# Nanobody substitutions against a Bacteroidota HTH cro/C1-type domain-containing protein

Target, an HTH cro/C1-type domain-containing protein from Bacteroidota: MTKISKEDNVFLKALGKRIRDIRKEKGFTQVELGDMIDMEKPNMNRLEKGGTNPTILTLKKICIALGITLDYLLLDLQQND

Starting nanobody, numbered sequentially along the chain: QVQLQESGGGLVQPGGSLRLSCAASGDISRFELMGWYRQSPGKQRELVATIISNGKKHHVYSVKGRFTISRENAKNAWYLQMNSLKPEDTGVYYCHAILSFTESSWGQGTQVTVSS

All structures here were modeled, so every effect on binding is a prediction, not a measurement.

## The CDRs along target Met36 and Ile64

Carrying I52W and I98T, the binder was predicted to bind far worse than the starting baseline. Its Ile52 had rested on target Met36, and its Ile98 on Gly67 and Ile68. The mutant had no reliable pose, so crowding by tryptophan and lost hydrophobic contact at threonine were only possible explanations.

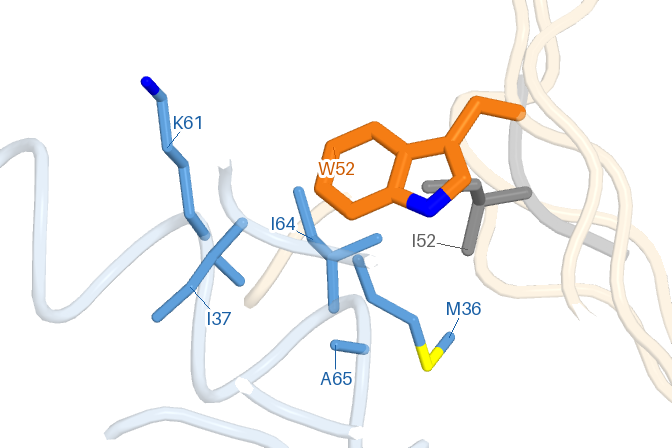
I52W near target Met36 and Ile64, with the old side chain gray, the new one orange and target residues blue. These views use one predicted model apiece and draw its polar contacts as dashes; the discussion ignores those that don't recur across predictions.

E32D, I98V and F101W on the target: a probable large impairment. Binder Asp32 and Trp101 kept their predecessors' contacts, but the shorter Val98 no longer reached target Ile68. Binder Ile52 picked up target Ile64, while Leu33 and His96 lost packing. Looser nonpolar contact may have contributed.

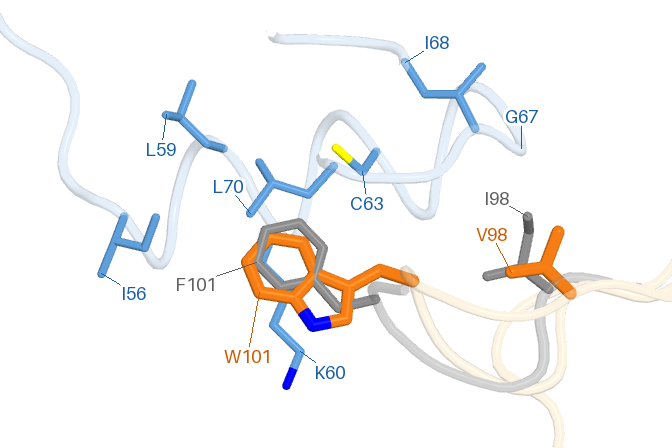
F101W and I98V near target Ile56, Lys60, Ile68 and Leu70.

When T50N and H58Y were modeled, the complex was stabilized, and this mutant became the baseline. Binder Tyr58 kept histidine's packing against target Phe28, Glu32 and Met36 and added hydrogen bonds to the Gly27 and Phe28 backbone. Binder Asn50, like threonine, only grazed the target, while the binder's own Glu32 gained a salt bridge to target Lys60. Either substitution could have helped.

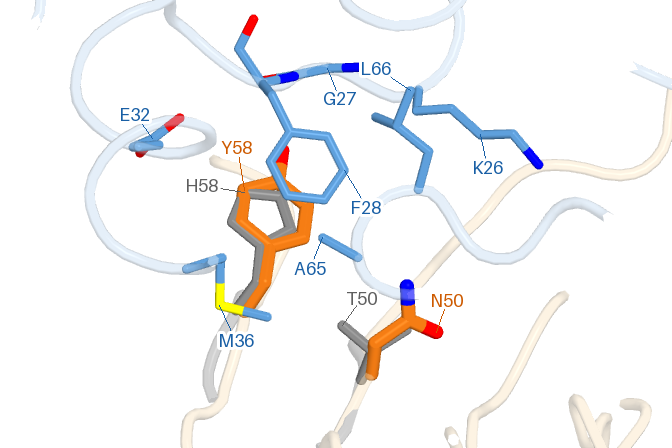
H58Y and T50N near target Gly27, Phe28, Glu32 and Ala65.

## CDR2 at target Asp35 and Asp38

For the K56I mutant, the interface was predicted to bind far worse. Binder Lys56 had made a salt bridge to target Asp38 and a hydrogen bond to the Asp35 backbone, besides lying against Met36. Isoleucine kept only the packing. As this was the sole substitution, it suggested that the lysine's charged tip mattered greatly.

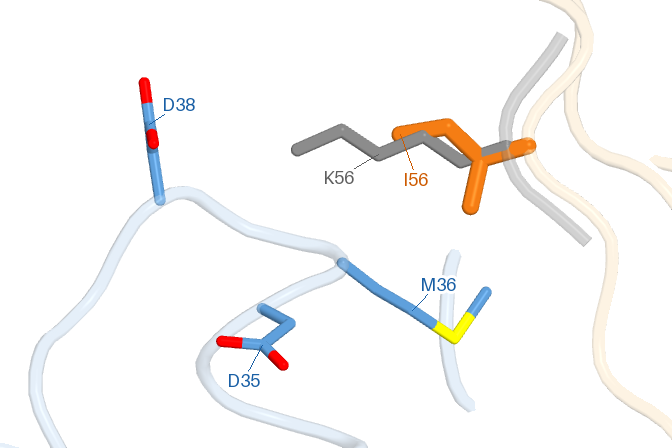
K56I beside target Asp35, Met36 and Asp38.

## CDR3 at target Lys60 and Leu70

Within the binder, F101Y left predicted affinity about the same and was not kept. Tyrosine preserved packing on target Lys60 and Leu70 and the backbone-to-backbone hydrogen bond with Leu70. It gave up phenylalanine's contacts with Ile56, Leu59 and Cys63, and binder Glu32 lost its salt bridge. Those contacts were apparently dispensable here.

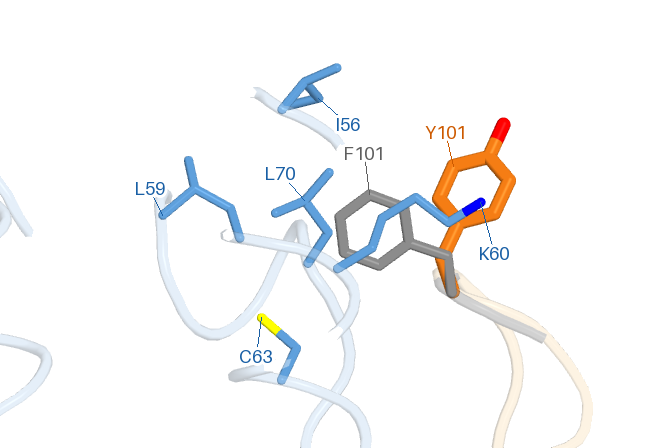
F101Y among target Ile56, Leu59, Lys60, Cys63 and Leu70.

## Contacts around target Gly27 and Lys60

Carrying N50T, Y58H and E103S, the binder was impaired in predicted binding. Positions 50 and 58 returned to their starting residues, and the hydrogen bonds to the target's Gly27 and Phe28 backbone disappeared. Binder position 103 only brushed target Thr69 either way, so undoing the earlier gain seemed the simplest explanation.

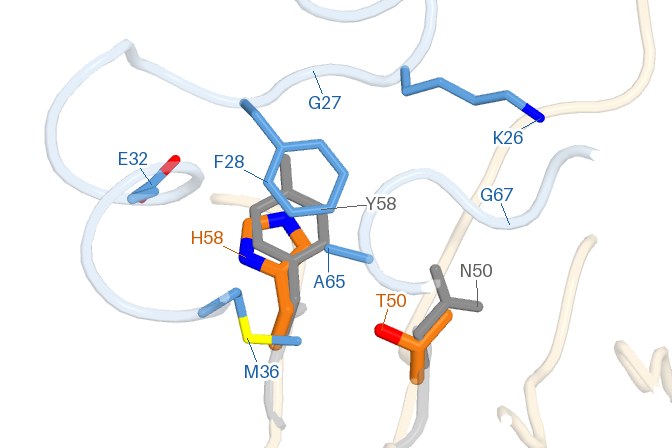
Y58H and N50T near target Gly27, Phe28, Met36 and Ala65.

E32G with Y58H: a probable impairment. Glycine removed binder Glu32's salt bridge to target Lys60 and most of its contact with Ile64. With Asn50 present, binder His58 kept the hydrogen bond to target Gly27, though not the one to Phe28. Either loss could have counted, as could glycine's added flexibility.

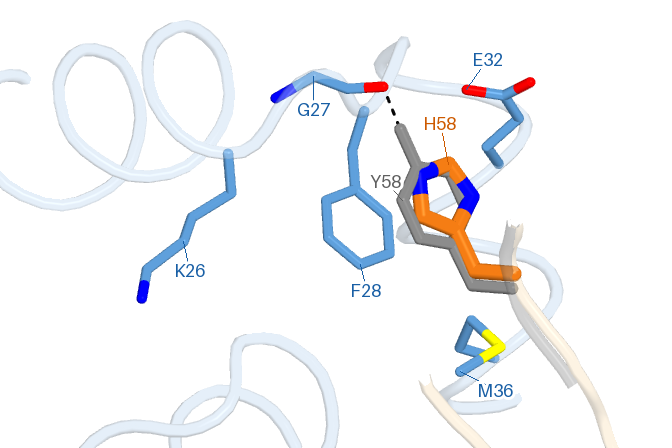
Y58H beside target Gly27, Phe28, Glu32 and Met36.

When E32A and H96L were modeled, the complex was strongly destabilized. Binder Ala32 still met target Ile64 but could not pair with Lys60. Leu96 hardly reached target Gly67, which histidine had packed against, and binder Ile98 came away from Ile68. The damage may have been shared between the two sites.

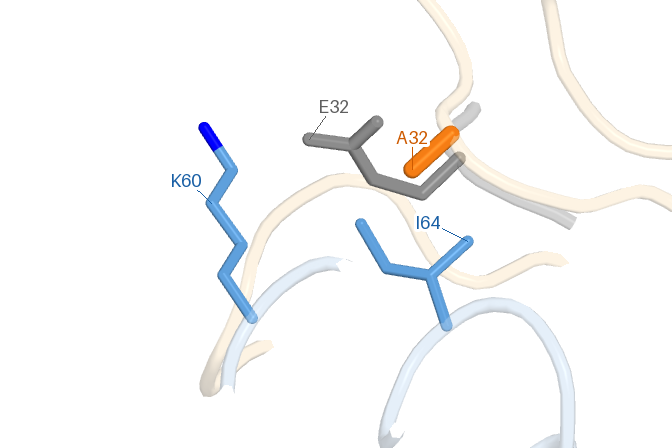
E32A near target Lys60 and Ile64.

## CDR1 and CDR2 across the target helices

For the L33M, K56V and K57E mutant, the computed interface bound far worse. Binder Val56 lost the bonds to target Asp35 and Asp38, as isoleucine had, which may have been enough alone. Met33 only skimmed target Ile64 and Gly67, where leucine had packed, and binder His96 left Gly67. Glu57 stayed peripheral but added negative charge near an acidic patch.

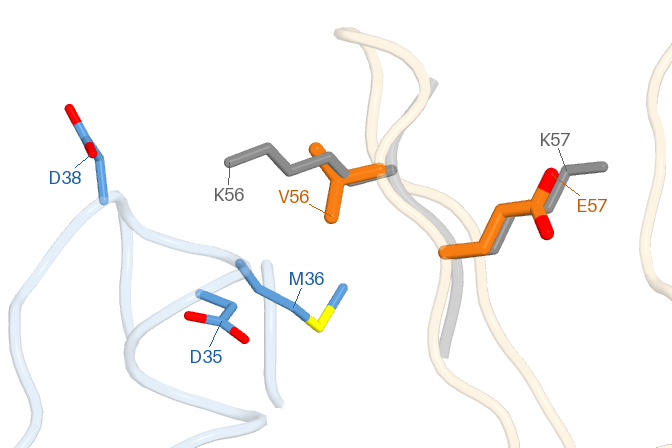
K56V and K57E near target Asp35, Met36 and Asp38.

Together, L33M, I52D and S100A sharply decreased the binder's predicted affinity. No dependable pose emerged. Binder Ile52 had lain against target Met36 and Ile64, so putting a carboxylate on that greasy surface was a plausible culprit. Leu33 had also packed nearby, whereas Ser100 had made little contact.

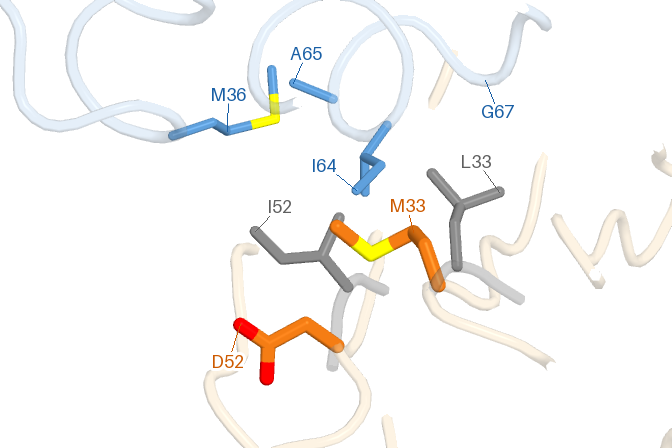
L33M and I52D near target Met36, Ile64, Ala65 and Gly67.

Carrying L33D, K57G and Y58R, the binder was severely impaired in the prediction and could not be placed with confidence. Charged residues replaced Leu33, which had covered target Ile64, Ala65 and Gly67, and Tyr58, which had sat on Phe28 and Met36. Both surfaces probably suited charge poorly, though glycine might also have loosened CDR2.

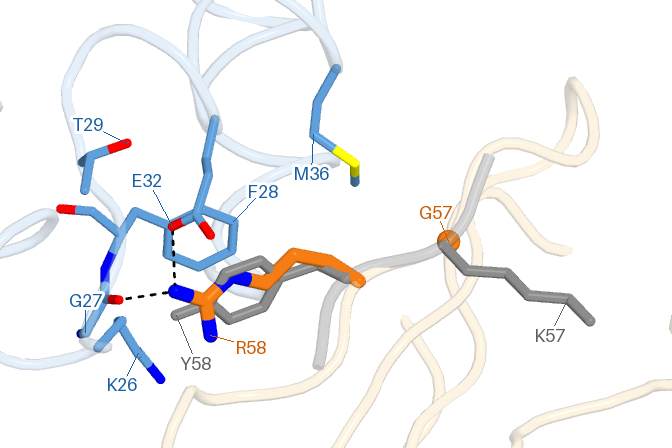
Y58R and K57G near target Phe28, Glu32 and Met36.

## CDR3 along target Thr69 and Leu70

F101R with S104H: a probable large impairment. Binder Phe101 had occupied a mostly hydrophobic patch that included target Lys60, while Ser104 had just brushed Thr69. Arginine might have been repelled by that lysine, but without a trustworthy pose this remained a guess.

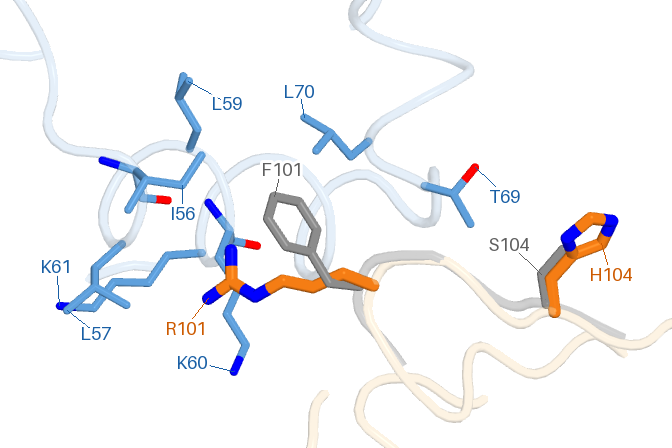
F101R and S104H, overlaid on the baseline's pose, near target Lys60, Thr69 and Leu70.

## Packing around target Ile64

When L33A, I52L and Y58H were modeled, the complex was stabilized, giving a new baseline. Binder Leu52 kept isoleucine's contacts with target Met36 and Ile64 and added Ala65. Ala33 gave up most of leucine's packing, binder His96 left target Gly67, and His58 kept the hydrogen bond to Gly27 but not Phe28. With more contacts lost than gained, the improvement was hard to explain, though the smaller Ala33 may have let Leu52 settle. It did show that neither Leu33 nor Tyr58 was essential.

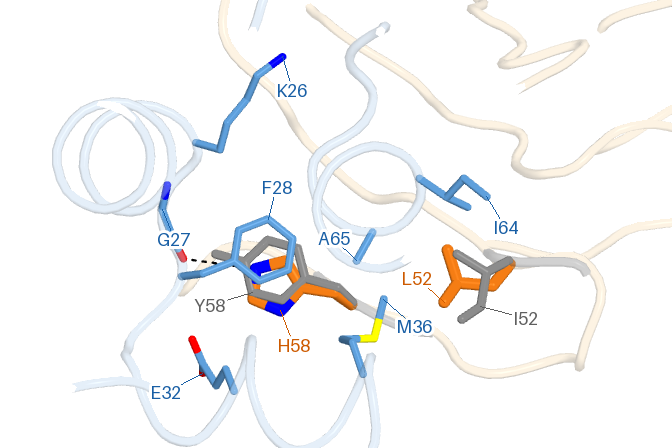
Y58H and I52L near target Gly27, Phe28, Met36, Ile64 and Ala65.

For the I98M mutant, the interface was predicted to bind better, and it became the baseline. Binder Met98 retained target Gly67 and Ile68 and also reached Ile64. Binder His96 returned to Gly67, Phe101 traded Leu59 and Cys63 for Ile64, and Leu52 let go of Ala65. The longer, unbranched side chain probably fitted this shallow nonpolar surface better.

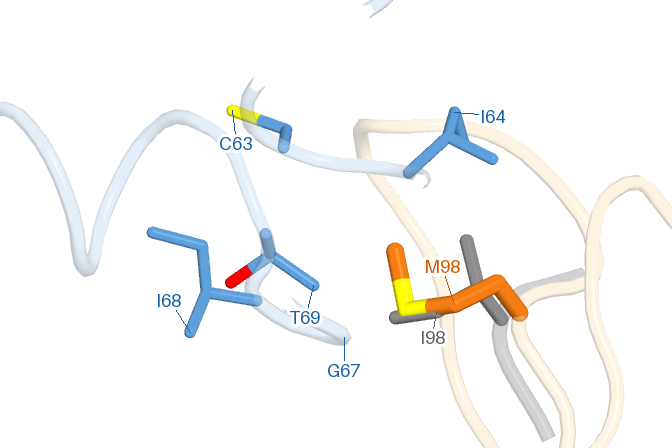
I98M beside target Ile64, Gly67 and Ile68.

Together, L52F, M98A and S100A greatly decreased the binder's predicted affinity and left no credible pose. Binder Leu52 and Met98 had both packed on target Ile64, which Ser100 had only grazed. Alanine presumably lacked methionine's reach, and phenylalanine may have been too bulky at 52. This echoed the earlier mutant that paired an aromatic at 52 with a smaller residue at 98.

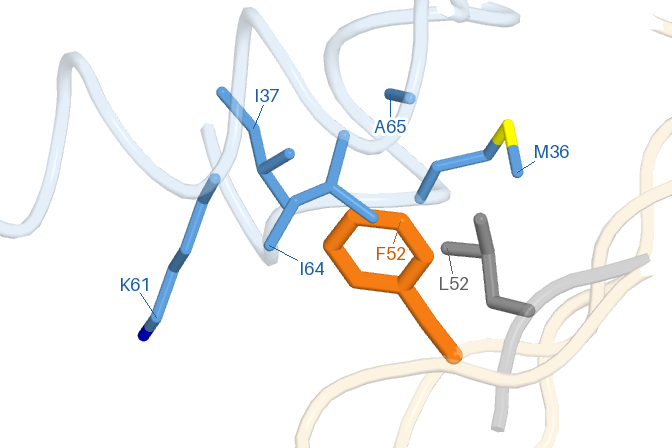
L52F near target Met36, Ile64 and Ala65.

Carrying F101E and T102S, the binder was impaired in predicted binding. Glu101 kept the backbone hydrogen bond to target Leu70 and formed a salt bridge with Lys60, but binder Glu32 lost its own bridge to that lysine. Phenylalanine's packing on target Ile64 and Leu70 also went, while position 102 remained marginal. In effect, the mutant seemed to relocate a salt bridge at the cost of hydrophobic contact.

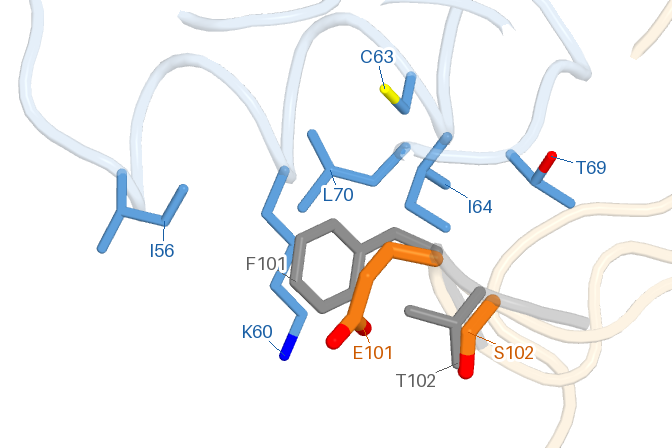
F101E and T102S near target Lys60, Ile64, Thr69 and Leu70.

## What this target wants

The best design carried L33A, T50N, I52L and I98M. It was predicted to bind far better than the start, with a confidently modeled interface.

Its sequence: QVQLQESGGGLVQPGGSLRLSCAASGDISRFEAMGWYRQSPGKQRELVANILSNGKKHHVYSVKGRFTISRENAKNAWYLQMNSLKPEDTGVYYCHAMLSFTESSWGQGTQVTVSS

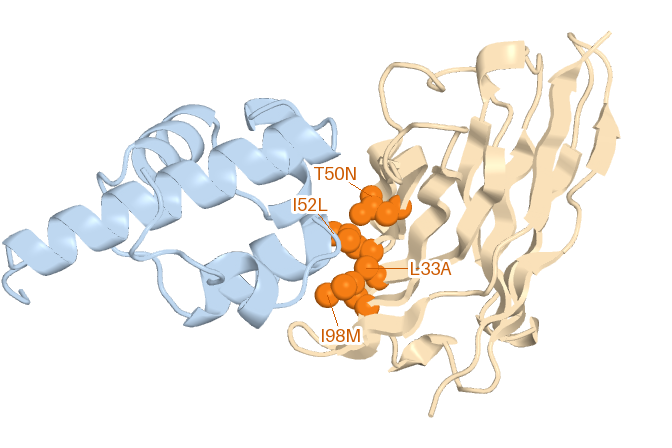
The whole final complex, with the target pale blue, the binder pale orange and side chains differing from the start as orange spheres.

The predictions favored flexible aliphatic side chains around target Ile64: binder Leu52, which also covered Met36, and Met98, which extended to Gly67 and Ile68. Binder position 101 did best with phenylalanine or tyrosine, its backbone bonded to target Leu70. Histidine or tyrosine at 58 covered target Phe28 and Met36, and alanine sufficed at 33. In the final model, binder Asn50 hydrogen-bonded to the target's Ala65 backbone and His96 rested on Gly67.

Among the charge pairs, binder Lys56 with target Asp38 had the clearest support, while the evidence for binder Glu32 with target Lys60 was mixed. The framework, never varied, supplied Tyr37 against target Lys26, Leu47 against Lys26 and Phe28, and Lys64 paired with target Glu32.

Above all, the predictions argued against replacing binder Lys56 with a hydrophobic residue. They also disfavored aromatics at 52, smaller residues at 98, and charges at 33, 52, 58 or 101, although each of those was only tested alongside other substitutions.